Mutational analysis of a minibinder designed against a Clp protease subunit

The target is the ATP-dependent Clp protease proteolytic subunit from Planctopirus limnophila.

Target sequence: MKDELKNLGSDVTEVVIRINSVGGYVGEASAIYQLLKEHPANIHVKIDGEAISCASWIAMAGDKITIAEHGLMMVHDPSTWISGTADDLRKEAEVLDSYKEVIAGIYAARSGTDVEDVKKMMSDETWMTATQAKDKGFVDEISANKSKPEATNFKAVHIANWQMENIRRRQQLIEAANA

Starting binder sequence: PRSLAEAFRLVLENPDEVRGYPALNAASGGMAAIPIRNPDGSLTIILEHAEDEEAFEEFVRRYQ

Structure prediction before any mutation:
């Protein structure tokens, strides 16, 4: 029963990922990247503003990648926050080195840039304009800004979702204050 | 969903049910995924970053 219901949902043939993000947690991004790479639908990544750090890495999962004319992309070394003993810190450093190898390979495979040059870009915290990202092979196309109606619709839906969450949050705060 | 990655998995595996699962809370920090099933049958996932509660509140204020 459950498996049959899940299969009904798997008929999606196109997934559009819209990114305006400055990054996130490396482990979460790795899982998301893998899910997108394994998904049978055509994946179109649209960078609406910024694809920073992990977000730029997730974008590499796209079969087609477009960036807004005024968009930015940034690549840098993976990082994390941890407290612990010296041994804990050394183990986490090794984990980050392993993530760097994987991430650099993904960027290199997408762009055609040598993996050691990609690692250098990551260490330098390289920022790219839309034109630079396209020229270096990190994105396929630059979106012309004729899509105001599309962007307005996207923004309106996004605002509505945030407004509903904001309403719920404010109600919680009012109830807490009146308790 | 307990994590952003798990929410992504659920969205991708159950696109019709996704409309009943609004965006992830920003309390976990990191990226939020906002799923939208389009009328043409395609699935849009909006990936938005909220680094902490302060960044989330600034984002909400900006769109009010």
């Amino acid at each position: 029963m459950k498996d049959e219901l899940k299969n009904l949902g798997s008929d999606v043939t196109e997934v559009v990922i819209r990114i305006n993000s400055v990054g996130g947690y490396v482990g979460e991004a790795s899982a998301i990247y893998q899910l997108l790479k394994e998904h049978p639908a055509n994946i179109h990544v649209k960078i609406d503003g910024e694809a920073i750090s992990c977000a730029s890495w997730i974008a590499m999962a796209g079969d087609k990648i477009t960036i807004a004319e005024h968009g930015l992309m940034m690549v840098h070394d993976p990082s994390t926050w941890i407290s612990g003993t010296a041994d804990d810190l050394r183990k986490e450093a090794e984990v980050l080195d392993s993530y760097k190898e994987v991430i650099a390979g993904i960027y290199a495979a997408r762009s055609g840039t040598d993996v050691e040059d990609v690692k250098k870009m990551m260490s330098d915290e390289t920022w790219m304009t839309a034109t630079q990202a396209k020229d270096k092979g990190f994105v396929d196309e630059i979106s012309a800004n004729k899509s105001k109606p599309e962007a307005t619709n996207f923004k309106a839906v996004h605002i509505a979702n945030w407004q509903m969450e904001n309403i719920r949050r404010r109600q919680q705060l009012i109830e807490a204050a009146n308790a | 969903p307990r994590s952003l990655a798990e929410a992504f998995r659920l969205v991708l595996e159950n696109p019709d049910e996704v409309r009943g699962y609004p965006a992830l809370n920003a309390a976990s920090g990191g990226m939020a995924a906002i799923p939208i099933r389009n009328p043409d049958g395609s699935l849009t996932i909006i990936l938005e970053h909220a680094e902490d509660e302060e960044a989330f509140e600034e984002f909400v204020r900006r769109y009010q």

Every structure and binding outcome described here is a computational prediction rather than a measurement.

The first candidate changes binder Ser28 to Arg and Ala55 to Glu, and the predicted interaction is reinforced. The binder settles a little differently, but loop residue 28 only grazes target Tyr25 before and after, and position 55, in the second helix, has no lasting target contact. These contacts leave the gain unexplained. Both mutations are carried forward as the running best.

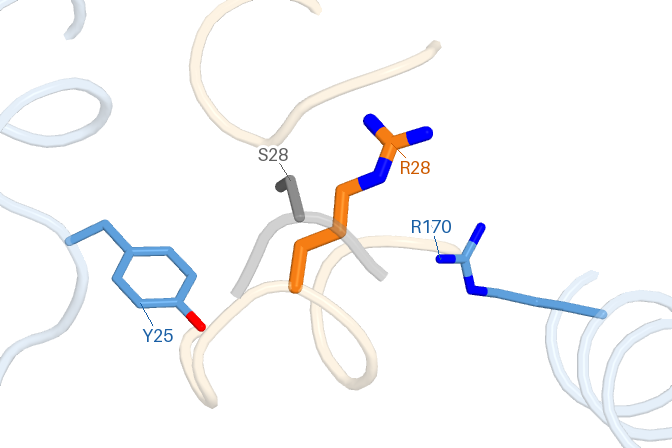
Ser28 to Arg beside target Tyr25 and Arg170, with the old side chain gray, the new one orange and target residues blue. Only one of the repeated predictions is pictured each time, with dashes for its possible hydrogen bonds; some don't hold up in repeat predictions, and the text doesn't count them.

With Leu4 to Val, Ala33 to Gly and Leu47 to Tyr, predicted affinity declines steeply from the running best. In the first helix, Leu4 rests against target Ile32 and hydrogen-bonds to target Glu28 through its backbone, whereas the shorter valine only brushes them. In the third strand, Tyr47 keeps the backbone bonds to target Arg18 and Asn20 but reaches past Ile19 to Ile32 and Ile58, possibly crowding this hydrophobic patch. Position 33 makes no steady contact, though glycine could loosen its strand.

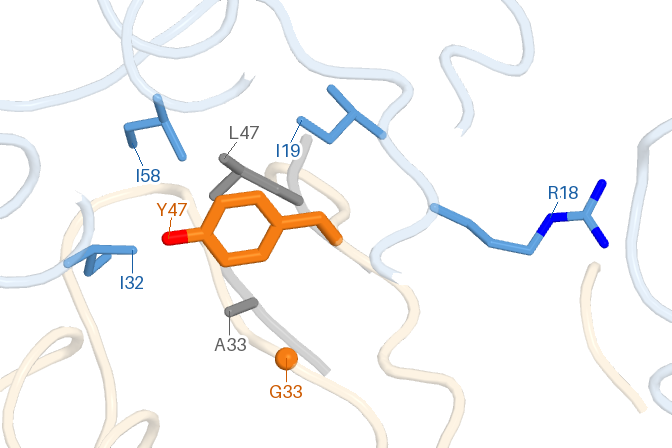
Leu47 to Tyr and Ala33 to Gly, with target Arg18, Ile19, Ile32 and Ile58.

For Met31 to Leu with Glu48 to Arg, the computed call is worse. Met31, in the second strand, lies against target Gly23 and Ile58, and Glu48, in the third, against target Asn20. Both replacements make only glancing contact. Branched leucine may fit less well than flexible methionine, although the two effects cannot be separated.

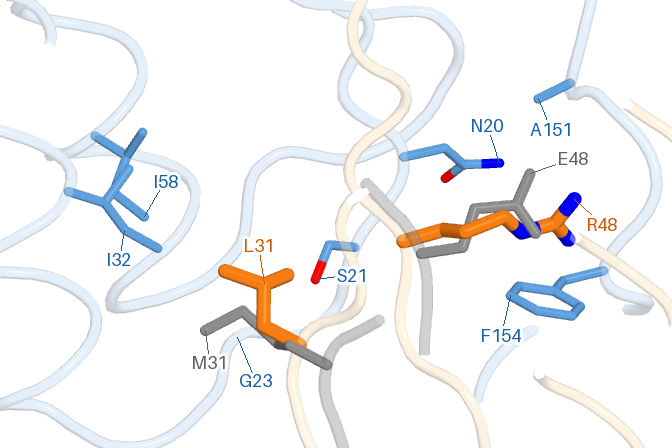
Met31 to Leu and Glu48 to Arg near target Asn20, Gly23 and Ile58, with the old binder overlaid on the new pose.

Changing Tyr21 to Val, Ala23 to Thr and Glu53 to Trp undermines the modelled interaction. The original residues lightly touch the target's C-terminal region, including Trp162, and none of the replacements does so steadily. As the binder moves, Leu47 loses its backbone bond to target Asn20 and His49 leaves target Val22. Fraying at this end of the strand pairing may account for the loss.

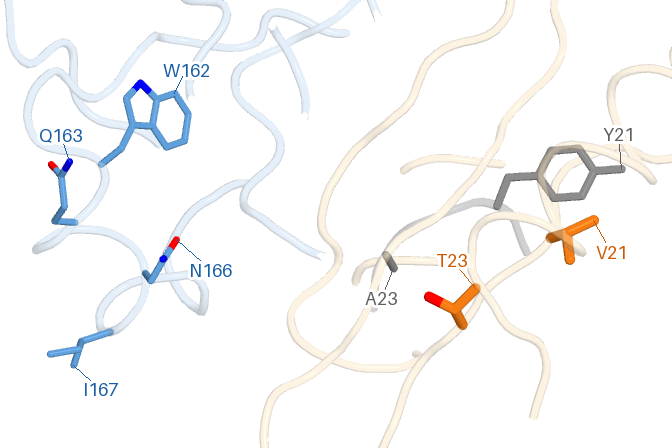
Tyr21 to Val and Ala23 to Thr, with target Trp162, Gln163, Asn166 and Ile167.

Glu48 to Arg combined with His49 to Leu gives a decline in expected affinity from the running best. These neighbours in the third strand lie against target Asn20 and Val22, respectively, and both contacts become faint after mutation. Leucine's extra hydrophobicity brings no closer fit to the valine.

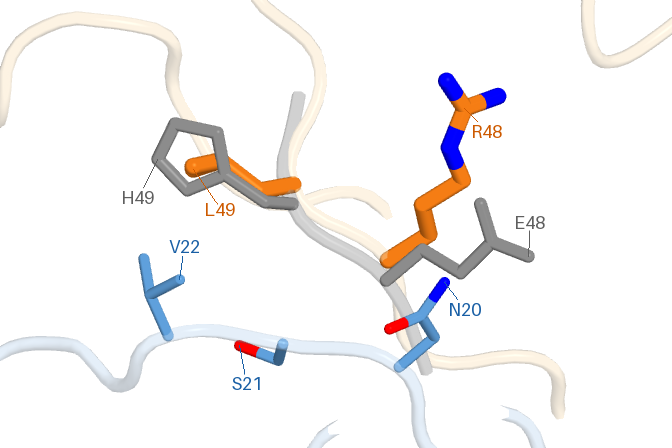
His49 to Leu and Glu48 to Arg, with target Asn20, Ser21 and Val22.

The prediction for Glu13 to Tyr and Ala33 to His is worse. Glu13, in the first helix, skims target Leu5, Leu8 and Gly9, while the tyrosine sits more firmly against Gly9 and His39. Binder Leu12 also gains target Leu36, and position 33 stays out of contact. The added contacts do not explain the drop.

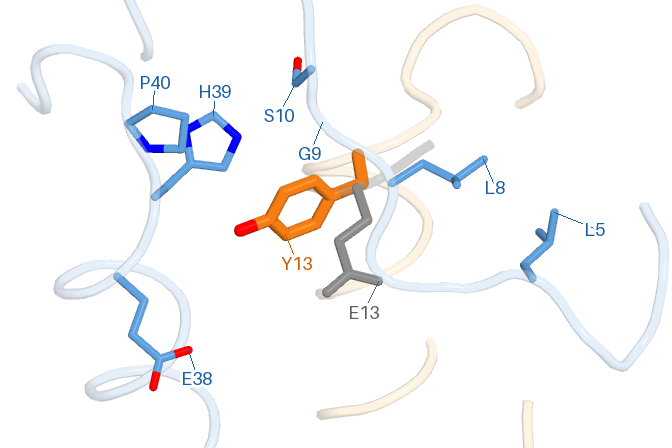
Glu13 to Tyr, with target residues including Leu5, Leu8, Gly9 and His39.

Under Ala5 to Asp, Gly20 to Asp and Tyr21 to Phe, the predicted interaction is essentially undisturbed. Ala5, in the first helix, makes a backbone hydrogen bond to target Glu28. Asp5 instead lies against Glu28 and Ala31, bringing two negative charges together, and loop positions 20 and 21 lose their faint contact with target Trp162. The new packing may offset the repulsion. The running best is retained.

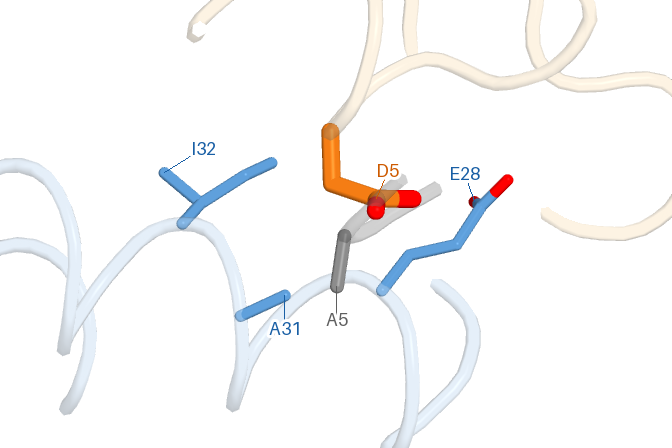
Ala5 to Asp, with target Glu28, Ala31 and Ile32.

With Arg19 to Glu, Leu24 to Phe and Glu48 to Arg, predicted affinity improves over the running best. Loop residue 19 gives up its contact with target His158, position 24 in the first strand has no steady partner, and Arg48 lies against target Asn20 as the glutamate did. In the adjusted pose, binder His49 trades contact with target Val22 for a backbone bond to Asn20, Phe8 gains target Leu36, and Leu4 moves from target Ile32 onto Glu28. The longer strand pairing is a plausible source of the gain, but no single mutation can be credited, and Arg48 also appears in two earlier, poorer candidates. All three are carried forward.

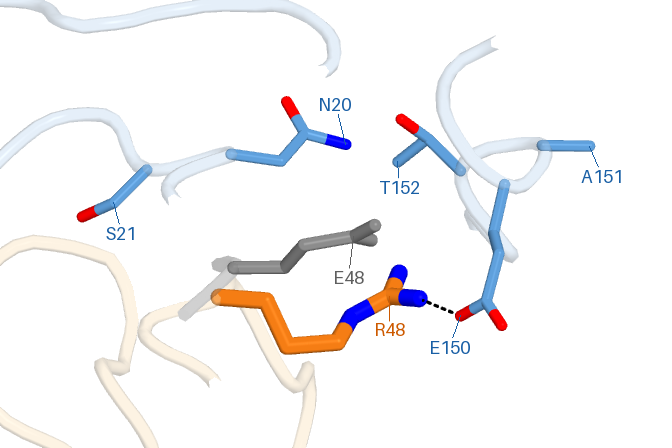
Glu48 to Arg, with target Asn20, Ser21, Glu150, Ala151 and Thr152.

For Arg28 to Ser and Arg48 to Glu, both returns to the starting residue, the computed call is worse. In the running best, binder Arg28 now lies against target Tyr25 and Trp81 and hydrogen-bonds to the backbone of Ser79, an arrangement suited to its long chain and flat guanidinium group. Serine forms a backbone bond with Tyr25 and touches target Glu28, but loses the Ser79 and Trp81 contacts. Position 48 keeps target Asn20 either way, which points tentatively to position 28.

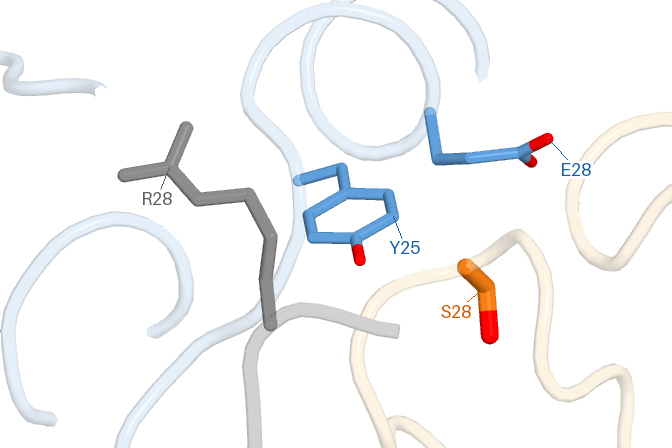
Arg28 to Ser near target Tyr25 and Glu28, with the old binder overlaid on the new pose.

Changing Phe8 to Leu and Arg48 to Trp severely undermines the predicted interaction. Binder Phe8, in the first helix, covers target Ile32 and Leu36. Leucine touches both and adds Leu35, while Trp48 keeps target Asn20. The losses appear elsewhere, as binder Leu12 leaves target Leu35, Asn25 loses its hydrogen bond to target Glu28, and Ala27 leaves target Tyr25. The aromatic ring may set how the helix sits, and with it the surrounding contacts.

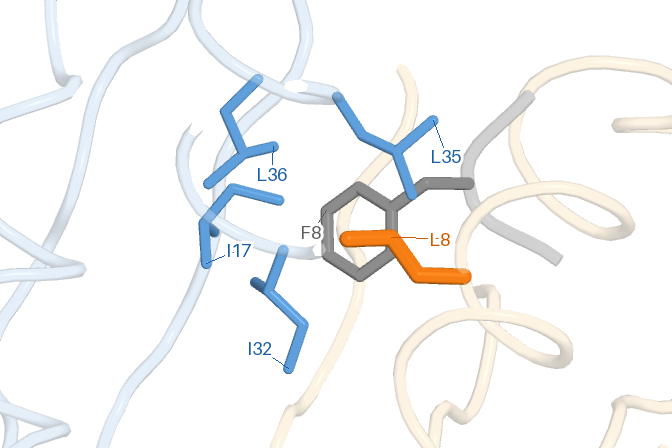
Phe8 to Leu, with target Ile17, Ile32, Leu35 and Leu36.

Ala27 to Glu with Ile46 to Val produces no real departure from the running best in expected affinity. Loop residue 27 loosens its contact with target Tyr25. In the third strand, valine lies against target Arg18 as isoleucine does, and both are beta-branched residues that favor a strand. Neither mutation is kept.

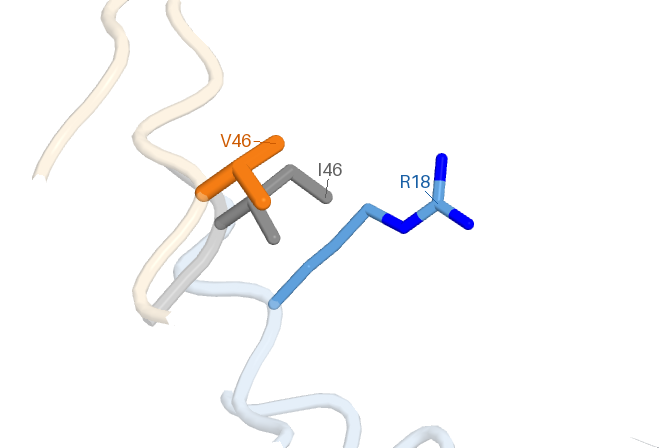
Ile46 to Val beside target Arg18.

The prediction for Ile46 to Ser and Leu47 to Phe is much worse. Small, polar serine hardly reaches target Arg18. Phe47 preserves the backbone pairing but spreads from target Ile19 to Ile17 and Ile32. The binder is displaced, losing the bond from Asn25 to target Glu28 and the contact of Arg48 with target Asn20. Together with the tyrosine result, this suggests that a ring is too bulky at position 47, though neither is tested alone.

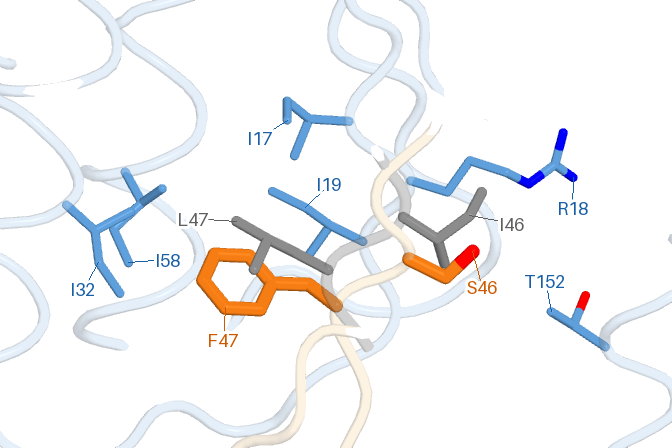
Leu47 to Phe and Ile46 to Ser, with target residues including Ile17, Arg18, Ile19 and Ile32.

With Asp16 to Glu, Glu55 to Ser and Arg62 to Phe, the modelled interaction is greatly weakened. None of the original residues has a steady target contact. The longer Glu16 brings its loop's negative charge near target Asp11, Phe62 finds target Phe154, and Ser55 remains clear of the target. Binder Asn25 and Ala27 lose target Glu28 and Tyr25, respectively. Repulsion and a competing aromatic contact could each draw the binder out of position.

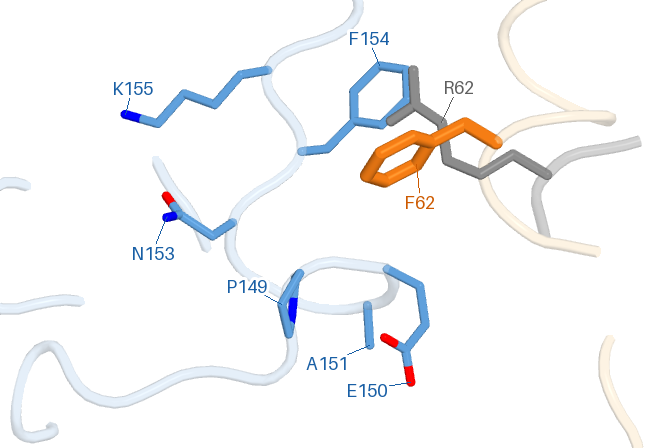
Arg62 to Phe near target residues Pro149 to Ala151 and Asn153 to Lys155, with the old binder overlaid on the new pose.

Ser3 to Asp together with Glu55 to Lys gives a large decline in predicted affinity. Ser3, just ahead of the first helix, grazes target Glu28, so aspartate places a like charge beside it. Binder Leu4 and Asn25 lose contacts with that glutamate, and binder Arg28 leaves target Tyr25. Repulsion is a reasonable explanation, although Lys55, which has no lasting target contact, might act through the binder's own fold.

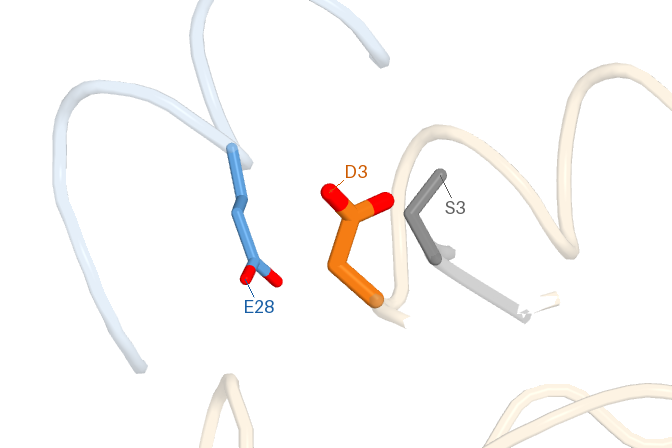
Ser3 to Asp near target Glu28, with the old binder overlaid on the new pose.

For Ala5 to Gly and Arg37 to Glu, the computed call is far worse. The binder adopts a different pose. Position 5 touches the target helix around Ala31 only lightly with either residue, but glycine may destabilize the binder's first helix. In the second strand, Arg37 brushes target Val12, whereas Glu37 makes a backbone hydrogen bond to target Thr152. The charge reversal may be unwelcome near target Asp11.

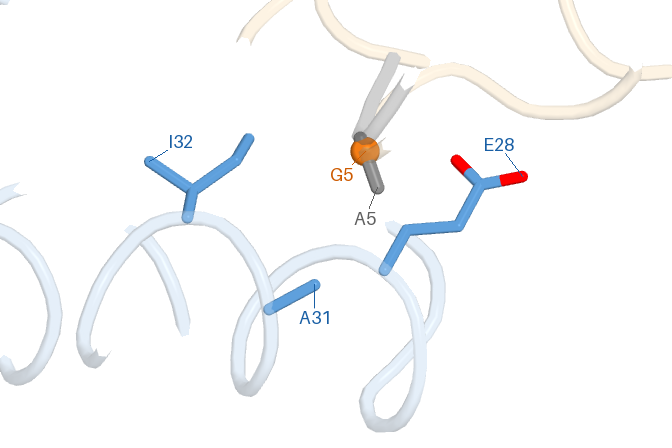
Ala5 to Gly near target Glu28, Ala31 and Ile32, with the old binder overlaid on the new pose.

Changing Leu4 to Phe, Phe8 to Tyr and Arg28 to Gly strongly undermines the expected interaction. Phe4 keeps the backbone bond to target Glu28 but turns its side chain to Ile32. Tyr8 retains target Ile32 and loses Leu36, perhaps because a hydroxyl is ill suited to that nonpolar surface. Glycine gives up all of the arginine's contacts with target Tyr25, Ser79 and Trp81. Any of these could contribute.

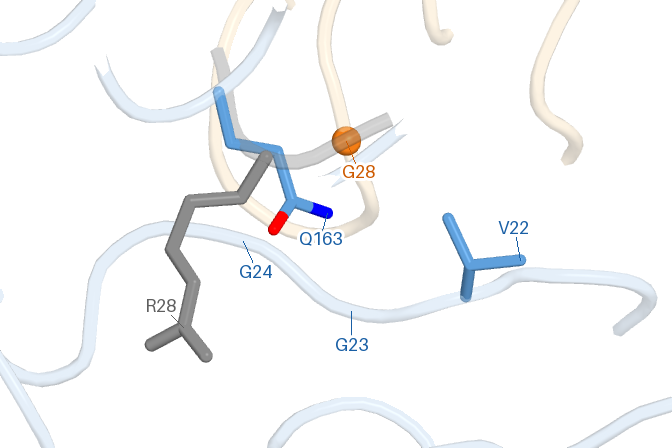
Arg28 to Gly near target Val22, Gly23, Gly24 and Gln163, with the old binder overlaid on the new pose.

With Leu12 to Ile, Asn25 to Glu and Glu51 to Asp, predicted affinity falls far below the running best. Leu12, in the first helix, spans target Val15, Leu35 and His39, while its beta-branched isomer keeps only His39. In the first strand, Asn25 can donate a hydrogen bond to target Glu28, which a charged glutamate side chain cannot, and that contact disappears. Loop position 51 has no steady partner, so the other two mutations are the likelier causes.

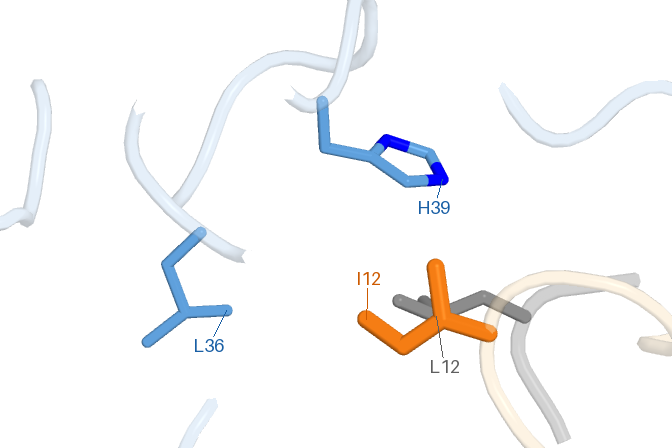
Leu12 to Ile near target Leu36 and His39, with the old binder overlaid on the new pose.

The prediction for Phe8 to Leu and Arg48 to Ala is much worse. The leucine holds target Ile32 but not Leu36, and alanine only skims target Asn20 and Ser21. Binder Leu12 again leaves target Leu35, and His49 loses its backbone bond to Asn20. Both candidates with leucine at position 8 fare poorly, which suggests a need for phenylalanine, although both also replace Arg48.

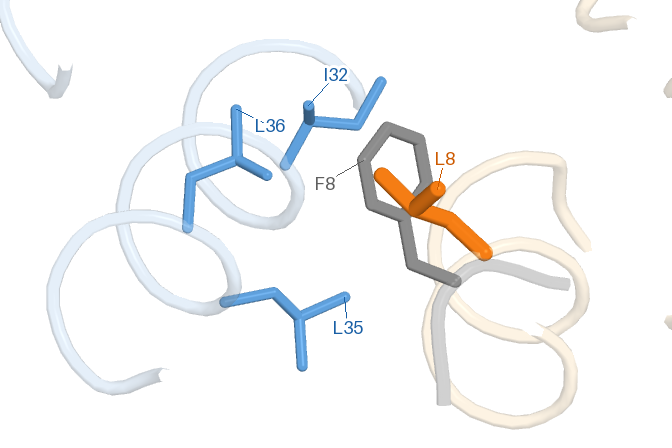
Phe8 to Leu near target Ile32, Leu35 and Leu36, with the old binder overlaid on the new pose.

The best design overall is the eighth candidate, which differs from the start by Arg19 to Glu, Leu24 to Phe, Ser28 to Arg, Glu48 to Arg and Ala55 to Glu. It is predicted to bind far better than the starting design, with a confidently modelled interface.

Final binder sequence: PRSLAEAFRLVLENPDEVEGYPAFNAARGGMAAIPIRNPDGSLTIILRHAEDEEEFEEFVRRYQ

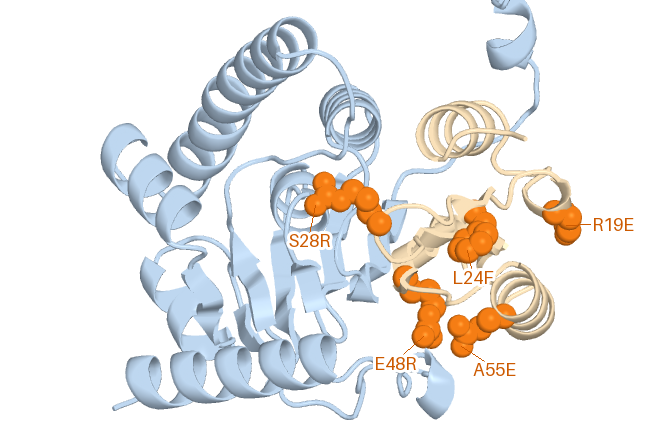
The final complex, with the target pale blue, the binder pale orange and side chains that differ from the start as orange spheres.

The predictions favor a binder that pairs a strand with target Glu14 to Asn20, through the backbones of binder Leu43, Ile45, Leu47 and His49. Along this strand, they favor isoleucine or valine at position 46 against target Arg18, and leucine at 47 against target Ile19. Arginine at 48 is favored only in the context of the final design. The hydrophobic surface of target Val15, Ile32, Leu35 and Leu36 is best covered by a helix presenting Phe8 and Leu12. Target Glu28 suits the backbone of binder Leu4 and a neutral hydrogen-bond donor, Asn25. Binder Met31 lies against target Gly23, and a long arginine at binder position 28 reaches target Tyr25, Ser79 and Trp81.

The predictions disfavor aromatic rings at binder position 47, a polar stub at 46, the tested replacements of Leu4, Phe8 and Leu12, and short residues at 28. They also generally disfavor added negative charge near target Asp11 or Glu28, although Asp5 is tolerated. Because every candidate combines mutations, these preferences are inferences, and new contacts alone do not reliably improve predicted binding.